# Antibody swaps against an MmpS family protein

The target was the MmpS family transport accessory protein of Mycolicibacterium goodii.

Target sequence: MVAYKLYANRDWTVTFEVTGTGTSATIRYWAAEDGGNIFRDDSAALPWAREITLSGSQNAFVLDAFPATEDDTVTCSATVNGQVIVTKTASPGKQVVCLGVNPDARK

Starting antibody Fv, numbered sequentially along each chain: VH: QVQLQQPGAEVVKPGASVRLSCKASGYTFTDYDINWVKQRPGQGLEWIGNIYPGSGDTNHNEKFKSKATLTADTSSSTAYMQLSSLTSDDSAVYYCARDLDNTNYLAYWGQGTTLTVSS VL: DVQMTQSPASLSVSVGETVTITCRASENLGIFLAWYQQKQGKSPQLLVYAALFLEAGVPSRFSGSGSGTQYSLKINSLQSEDFGSYYCQHWDRTSITFGSGTKLEIK

Computed backbone of the complex, before any changes:
Amino acid sequence: MVAYKLYANRDWTVTFEVTGTGTSATIRYWAAEDGGNIFRDDSAALPWAREITLSGSQNAFVLDAFPATEDDTVTCSATVNGQVIVTKTASPGKQVVCLGVNPDARK
Amino acid sequence: QVQLQQPGAEVVKPGASVRLSCKASGYTFTDYDINWVKQRPGQGLEWIGNIYPGSGDTNHNEKFKSKATLTADTSSSTAYMQLSSLTSDDSAVYYCARDLDNTNYLAYWGQGTTLTVSS
Amino acid sequence: DVQMTQSPASLSVSVGETVTITCRASENLGIFLAWYQQKQGKSPQLLVYAALFLEAGVPSRFSGSGSGTQYSLKINSLQSEDFGSYYCQHWDRTSITFGSGTKLEIK
């Protein structure tokens, strides 16, 4: 019982990736290391990747990307413990959103 | 396309039990939660609980833990909620809803079953 | 127990106006807040998830904002189909809580 609580509440890491047909995108995510604020880069260079730490109390993440032009596509993905848990590609010119949960917290 | 199909109405007597159904289609039933939500006439939304059909695991709003029993039949892709010891306070619309990407945001909703508890 | 207070409880407005509905929480929710619309006689529909992101098919006149303990849903240039009730929603790993609701009525 105590051991389960410790594992369920410990900090965890997620690796975000954004790729696409363009050279840049607007990228956002929410992370505890930014004081709970939304990270935002309106001109992030692609390909883009970042490993972030989420608190044990945060069981979910959200990452989005918006392409710079109406003709470009973007793909987001998230990896936890070496396993890709979400990958999505948006239609040209459209936002892509990768939403997911810590797979270990589901147990 | 995700669909959740519920009967439109149920009429039951006080003191009885009823089992409400929610038939899912358009996705892998065992991969997502089914949530149950109560709404009395002219009132807001109350979350009752959920079930993960892949494991049978449930969570309940404490208010409903003794009132509602949540089950799922994976062979028919149908979730069930049994309500016991019915009173007039149980007269309401009951919705089932599926989560968004294994979060607890409720992206897909059934049309609701109107339960009337009447003598 | 997270307590959420929606305001206003009801609002009479005309087509074309801009409205803001707020949800205040008793503790920091991060971005784990959603908004739902319920038209009279219909099922609720998810409008905004993770405080900021529009669900697919939701018109761009809707926007969500906020973090921490205060969140807003804004409707620009209100349309006749926007009348109904609006609910905020918080969740954690094991539970879901809805706000008390805001009824948006035609003036």

Every structure here was modelled, and every statement about binding is a prediction drawn from those models, not a measurement.

## Heavy Tyr105Gly / light Phe32Ile

The first candidate, heavy Tyr105Gly / light Phe32Ile, was predicted to bind far more weakly than its parent, the starting design. Heavy Tyr105 in CDR-H3 had rested on target Leu99, and light Phe32 in CDR-L1 on target Gln58 and Ala60. Removing both rings probably cost substantial packing, but the candidate had no reliable pose to inspect.

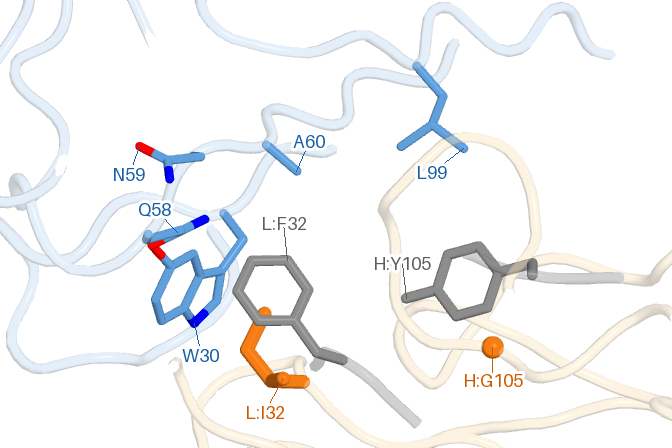
Light Phe32Ile / heavy Tyr105Gly near target Gln58, Ala60 and Leu99, with old side chains gray, new ones orange and target residues blue. The close-ups each come from a single predicted structure, whose polar contacts are dashed; the text counts only contacts that most of the models share.

## Light Tyr49Phe/Ala50Phe

Light Tyr49Phe/Ala50Phe was predicted to destabilize the complex severely. Light Tyr49, a framework residue, had covered target Val97 and Leu99, while light Ala50 in CDR-L2 only grazed target Val62. No dependable pose emerged, so the missing hydroxyl, the added bulk or both could have been responsible.

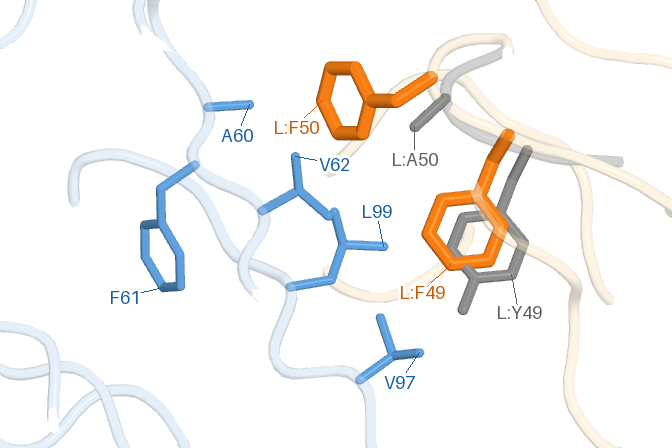
Light Tyr49Phe/Ala50Phe beside target Val62, Val97 and Leu99.

## Light Ile31Val/Tyr49Met

With light Ile31Val/Tyr49Met, the antibody was predicted to bind much more weakly. The swaps shortened the CDR-L1 side chain lying against target Trp30 and replaced the ring over target Val97 and Leu99 with a flexible chain. This candidate could not be placed with confidence either.

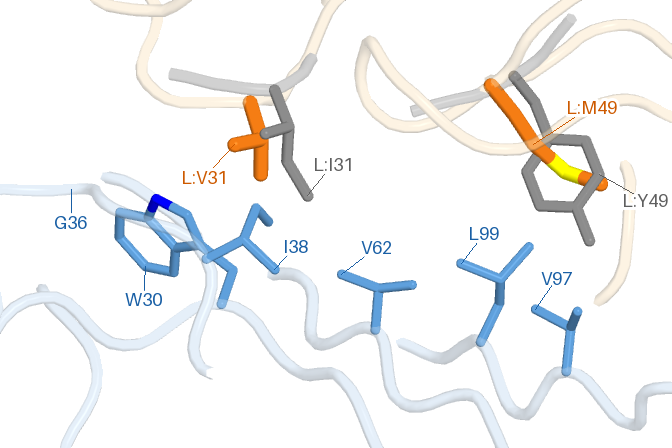
Light Ile31Val/Tyr49Met with target Trp30, Val97 and Leu99.

## Light Ile31Val/Leu52Val

Light Ile31Val/Leu52Val was predicted to bind more weakly. Light Val31 still met target Trp30, and light Val52 in CDR-L2 kept the leucine's contact with target Ile38 while adding Trp30. The pose moved, picking up target Val2 and Ala3 but separating light Tyr49 from target Val97, apparently a poor trade.

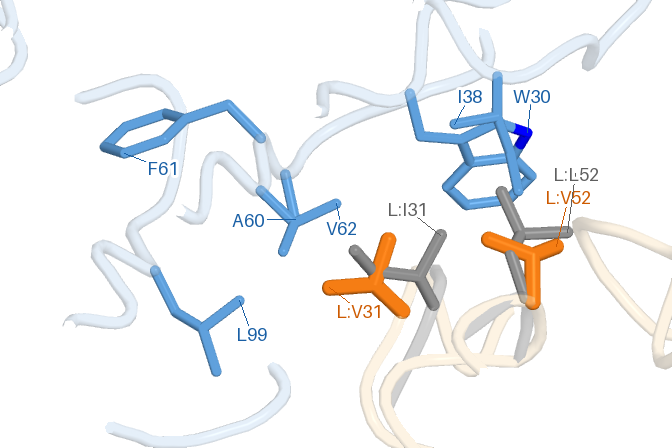
Light Ile31Val/Leu52Val near target Trp30 and Ile38, with the old binder laid onto the new pose.

## Heavy Asn102Pro / light Gly30Tyr

Heavy Asn102Pro / light Gly30Tyr was predicted to destabilize the complex. Both positions had been marginal to the interface. Now heavy Pro102 lay against target Gly100 and Val101, and light Tyr30 against target Trp30, Ala32 and Gln58. However, the antibody shifted and light Tyr49 again lost target Val97, which may have outweighed the new packing.

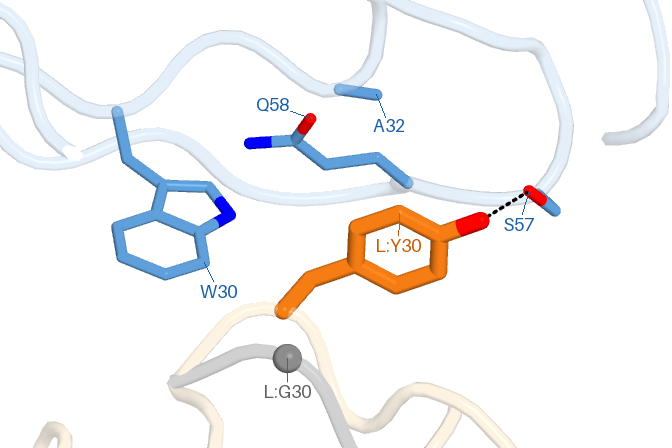
Light Gly30Tyr among target Trp30, Ala32 and Gln58.

## Light Ile31Leu/Phe53Leu

The candidate carrying light Ile31Leu/Phe53Leu was predicted to bind more weakly. In an altered pose, light Leu31 reached target Ile38 and Val62 as well as Trp30. Light Leu53 in CDR-L2 touched target Val97, giving up the phenylalanine's contacts with Val62 and Asp64. These exchanges did not clearly explain the decline.

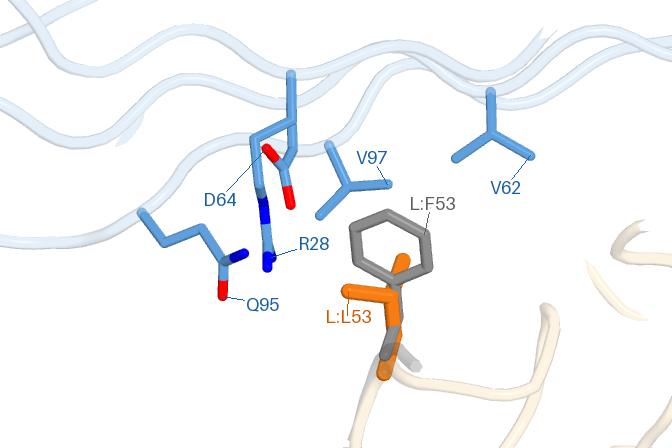
Light Phe53Leu near target Val62, Asp64 and Val97.

## Light Ile31Met/Phe32Asn

Light Ile31Met/Phe32Asn was predicted to bind far more tightly and became the parent. Where light Ile31 had met only target Trp30, the methionine also reached Gln58, Ala60, Phe61 and Val62 as the pose adjusted. Its long, unbranched chain plausibly followed the surface of these strands better.

Light Asn32 exchanged the ring's packing on target Gln58 and Ala60 for a hydrogen bond to Asn59, a natural pairing of amides. Light Ala51 also gained target Trp30, and light Trp91 gained target Asn59. Neither swap could be credited alone.

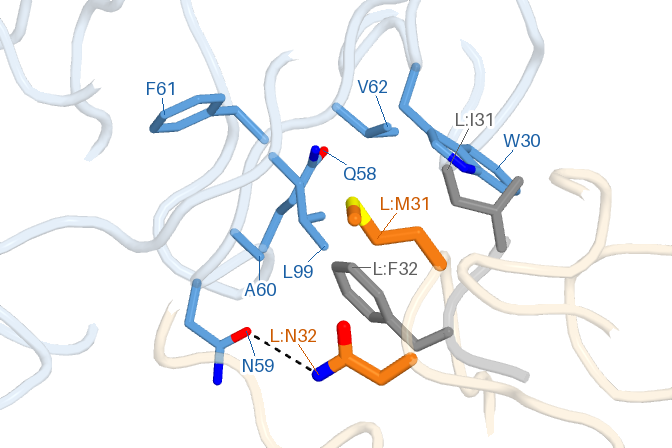
Light Ile31Met/Phe32Asn with target Trp30 and the stretch from Gln58 to Val62.

## Heavy Asn102Val / light Tyr49Val

Against the new parent, heavy Asn102Val / light Tyr49Val was predicted to destabilize the complex greatly. Heavy Asn102 had merely brushed target Val101, whereas light Tyr49 had sat on target Val97 and Leu99. Losing the tyrosine seemed the likelier cause, although there was no trustworthy pose to check.

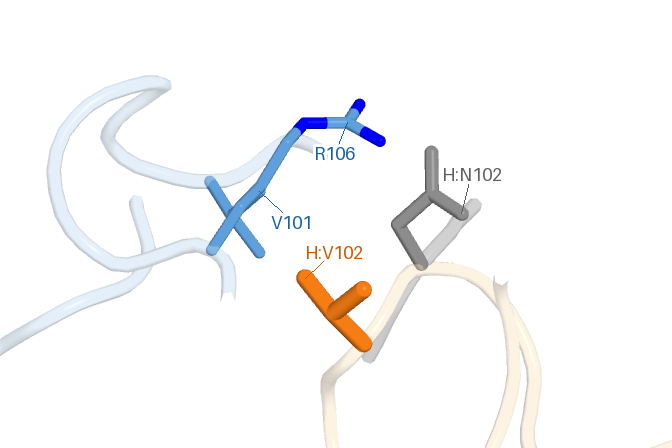
Heavy Asn102Val beside target Val101 and Arg106.

## Light Met31Phe/Phe53Tyr

Light Met31Phe/Phe53Tyr was predicted to bind more weakly. Light Tyr53 hydrogen-bonded to target Asp64 and traded Arg28 for Val97, while light Phe31 kept the methionine's partners except target Gln58. Elsewhere, the bond from light Asn32 to target Asn59 disappeared, along with some packing on target Trp30 and Leu99. The new hydrogen bond apparently did not repay those losses.

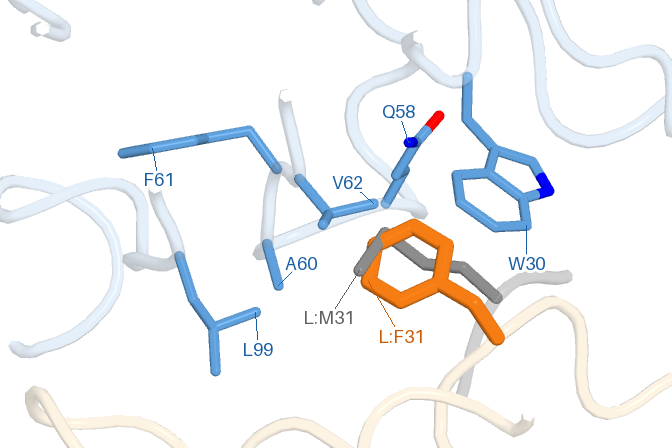
Light Met31Phe near target Trp30, Gln58, Phe61 and Val62.

## Heavy Asp101Arg/Thr103Ser

A large destabilization was predicted for heavy Asp101Arg/Thr103Ser. Both CDR-H3 residues had touched target Leu99, and heavy Asp101 had formed a salt bridge with target Lys88. Arginine would bring like charges together and serine would remove a methyl group, but without a credible pose these explanations remained inferences.

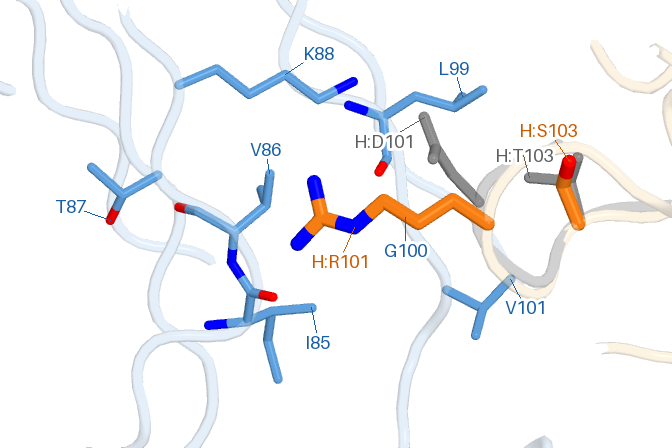
Heavy Asp101Arg/Thr103Ser near target Lys88 and Leu99, with the variant laid onto the parent's pose.

## Light Leu52Tyr/Arg93Glu

Light Leu52Tyr/Arg93Glu was predicted to stabilize the complex, and both swaps were carried forward. Light Tyr52 kept target Ile38 and extended its broader ring to Trp30. In CDR-L3, light Arg93 had bonded to the backbone of target Ala105 and lain against Arg106. The glutamate instead packed against target Tyr4 and Asn59 and hydrogen-bonded to both.

Framework residue light Ser67 also gained a hydrogen bond to target Asn37. Wider packing, new polar partners and relief from neighbouring positive charges could all have contributed.

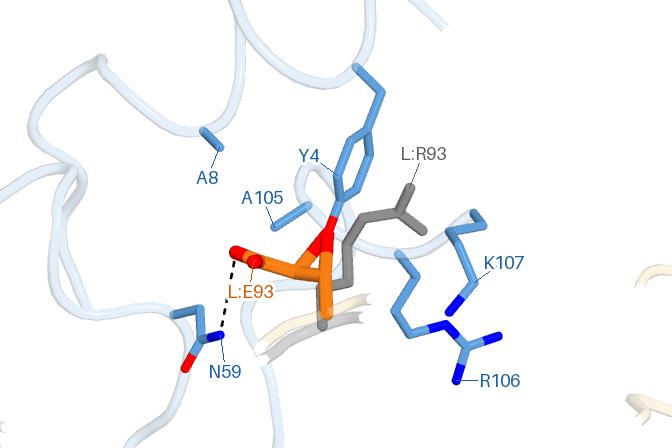
Light Arg93Glu with target Tyr4, Asn59, Ala105 and Arg106.

## Heavy Leu100Glu / light Met31Tyr

Heavy Leu100Glu / light Met31Tyr was predicted to bind far more weakly than this parent. Heavy Glu100 stayed on target Leu99 and added a salt bridge to Lys88. As the pose moved, light Tyr31 kept target Trp30 and bonded to the Gly36 backbone, but abandoned Gln58, Ala60, Phe61 and Val62. That lost packing probably counted for more than the polar gains.

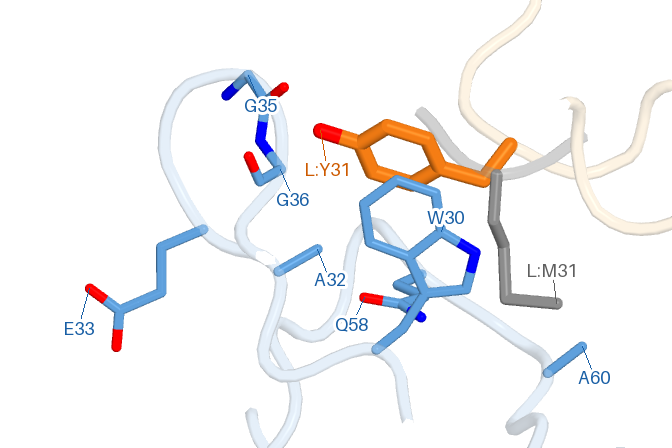
Light Met31Tyr among target Trp30, Gly36, Gln58 and Ala60.

## Light Met31Ile/Asn32Phe

Restoring the original CDR-L1 with light Met31Ile/Asn32Phe was predicted to destabilize the complex. Light Ile31 missed target Gln58 and Phe61, and light Phe32 replaced the bond to target Asn59 with packing on Ala60 and Leu99. In the shifted pose, heavy Leu100, Asp101 and Tyr105 all lost their packing on target Leu99, suggesting that the ring competed with CDR-H3.

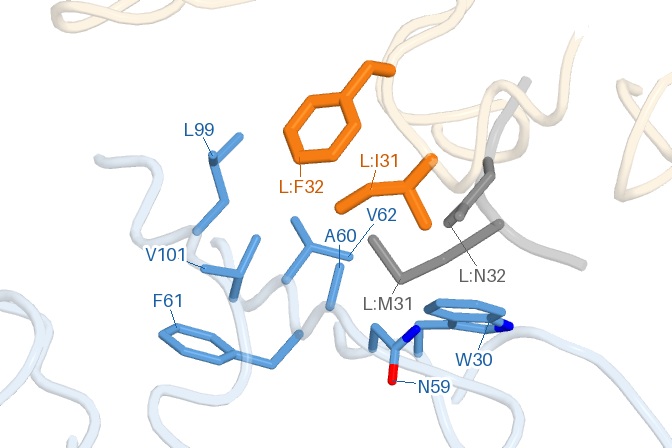
Light Met31Ile/Asn32Phe near target Trp30, Asn59, Ala60 and Leu99.

## Heavy Thr103Leu/Tyr105Ser

With heavy Thr103Leu/Tyr105Ser, the antibody was predicted to bind much more weakly. Heavy Leu103 retained target Leu99 but lost Val101, and heavy Ser105 made no lasting contact, presumably being too short to reach target Leu99. The pose changed too, costing the light chain contacts with target Asn59 and Phe61.

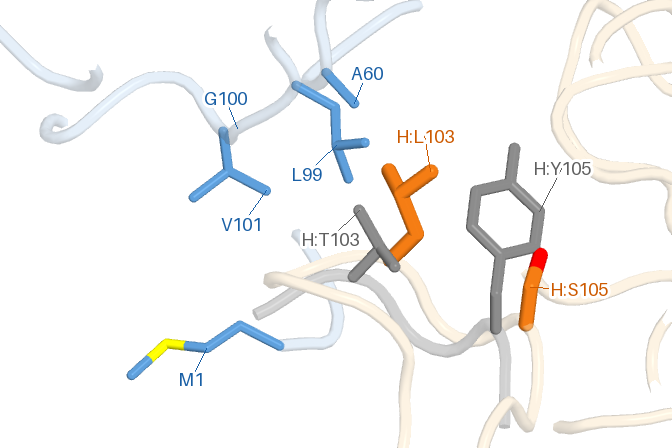
Heavy Thr103Leu/Tyr105Ser beside target Leu99, Gly100 and Val101.

## Heavy Asp101Trp / light Trp91Ser

Heavy Asp101Trp / light Trp91Ser was predicted to destabilize the complex sharply. One swap removed the charge paired with target Lys88, and the other removed the CDR-L3 ring covering target Asn59 and Ala60. Either could have mattered, and the pose was too uncertain to say more.

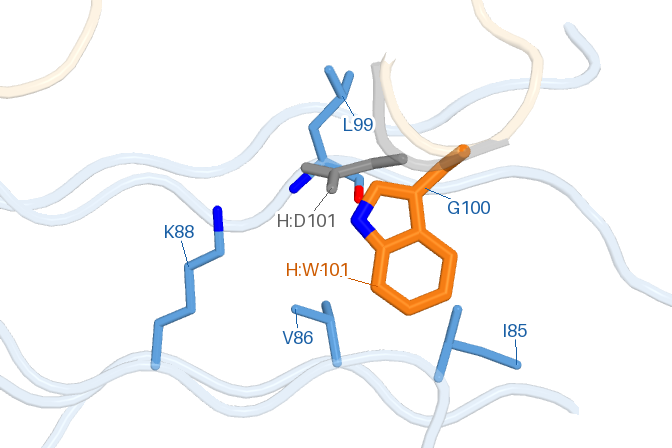
Heavy Asp101Trp near target Lys88 and Leu99.

## Heavy Asn102Asp / light Asn32Phe

Far weaker binding was predicted for heavy Asn102Asp / light Asn32Phe. Heavy position 102, previously peripheral, came against target Lys88 as the antibody moved, while heavy Asp101 lost its salt bridge there. Light Phe32 left target Asn59 for Leu99 and Val101. Heavy Leu100 and Asp101 again came off target Leu99, consistent with competition for that residue.

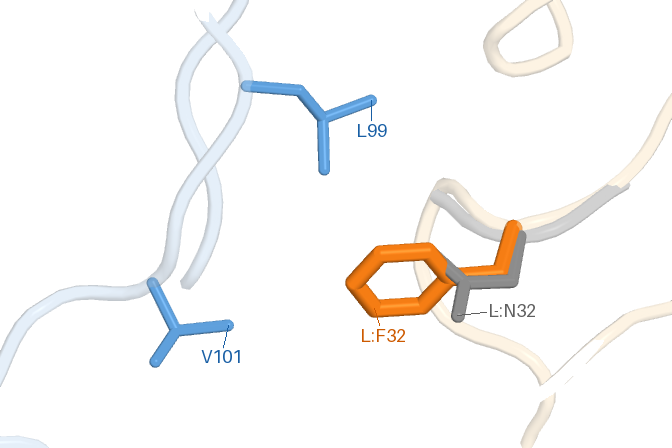
Light Asn32Phe by target Leu99 and Val101, with the old binder laid onto the new pose.

## Heavy Tyr105Thr / light Gly30Trp

Heavy Tyr105Thr / light Gly30Trp was predicted to bind far more weakly. It took a ring away from target Leu99 and put a bulky indole where glycine had skimmed target Trp30. Lost packing and crowding were both plausible, but no convincing pose was found.

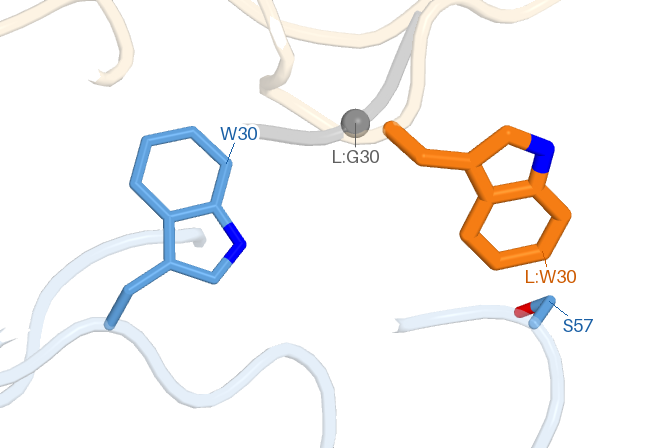
Light Gly30Trp near target Trp30 and Ser57, with the variant laid onto the parent's pose.

## Heavy Tyr105Phe / light Phe53Leu

Heavy Tyr105Phe / light Phe53Leu was predicted to bind more tightly, and both swaps were kept. Heavy Phe105 remained on target Leu99, so that contact did not need the hydroxyl. Light Leu53 kept target Asp64 but released Arg28, Ile38 and Val62, while neighbouring light Tyr52 gained packing on target Arg28 and a hydrogen bond to Asp64. Light Ser67 added target Trp30, and light Met31 lost target Gln58.

The smaller leucine may have made room for light Tyr52, which was absent when light Phe53Leu appeared earlier, though the accompanying swap differed too.

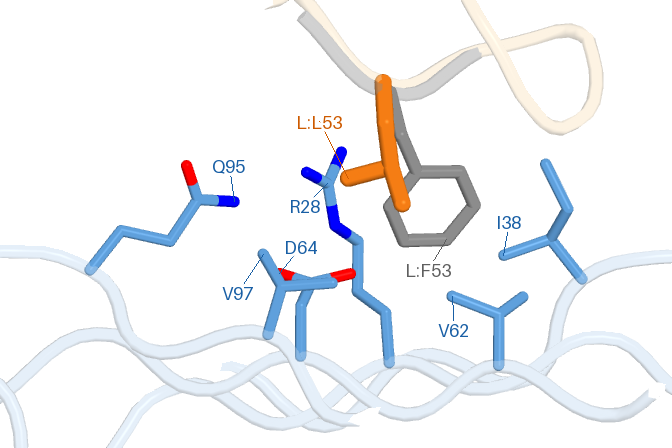
Light Phe53Leu with target Arg28, Ile38, Val62 and Asp64.

## The resulting antibody and the target's preferences

That candidate was the best overall and was predicted to bind far more tightly than the start. It carried heavy Tyr105Phe and light Ile31Met/Phe32Asn/Leu52Tyr/Phe53Leu/Arg93Glu, with a confidently modelled interface.

Final sequence: VH: QVQLQQPGAEVVKPGASVRLSCKASGYTFTDYDINWVKQRPGQGLEWIGNIYPGSGDTNHNEKFKSKATLTADTSSSTAYMQLSSLTSDDSAVYYCARDLDNTNFLAYWGQGTTLTVSS VL: DVQMTQSPASLSVSVGETVTITCRASENLGMNLAWYQQKQGKSPQLLVYAAYLLEAGVPSRFSGSGSGTQYSLKINSLQSEDFGSYYCQHWDETSITFGSGTKLEIK

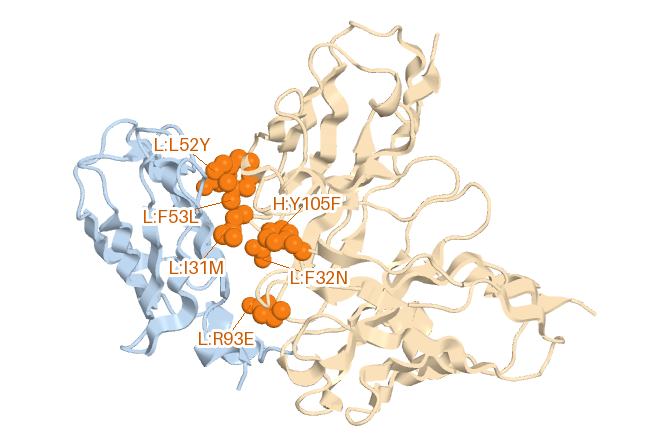
The whole final complex, with the target pale blue, the binder pale orange and side chains that differ from the start as orange spheres.

Because swaps always came in pairs, preferences at single positions were inferred. Around target Leu99, the predictions favored a largely nonpolar cover of heavy Leu100, heavy Thr103, an aromatic ring at heavy 105 and light Tyr49, with an acidic heavy Asp101 facing target Lys88.

Across target Trp30 and Ala60 to Val62, they favored flexible methionine at light 31 over branched or aromatic side chains. Target Asn59 was best served by hydrogen-bonding partners, light Asn32 and Glu93, alongside the ring of light Trp91. Tyrosine at light 52, next to leucine at light 53, suited the mixed surface of target Arg28, Trp30, Ile38 and Asp64.

The predictions went against candidates that replaced light Tyr49 or heavy Asp101, put a small residue at heavy 105, added large rings at light 30 or 50, or returned phenylalanine to light 32. They favored new contacts only when the packing on target Leu99 and Trp30 and the salt bridge to target Lys88 survived.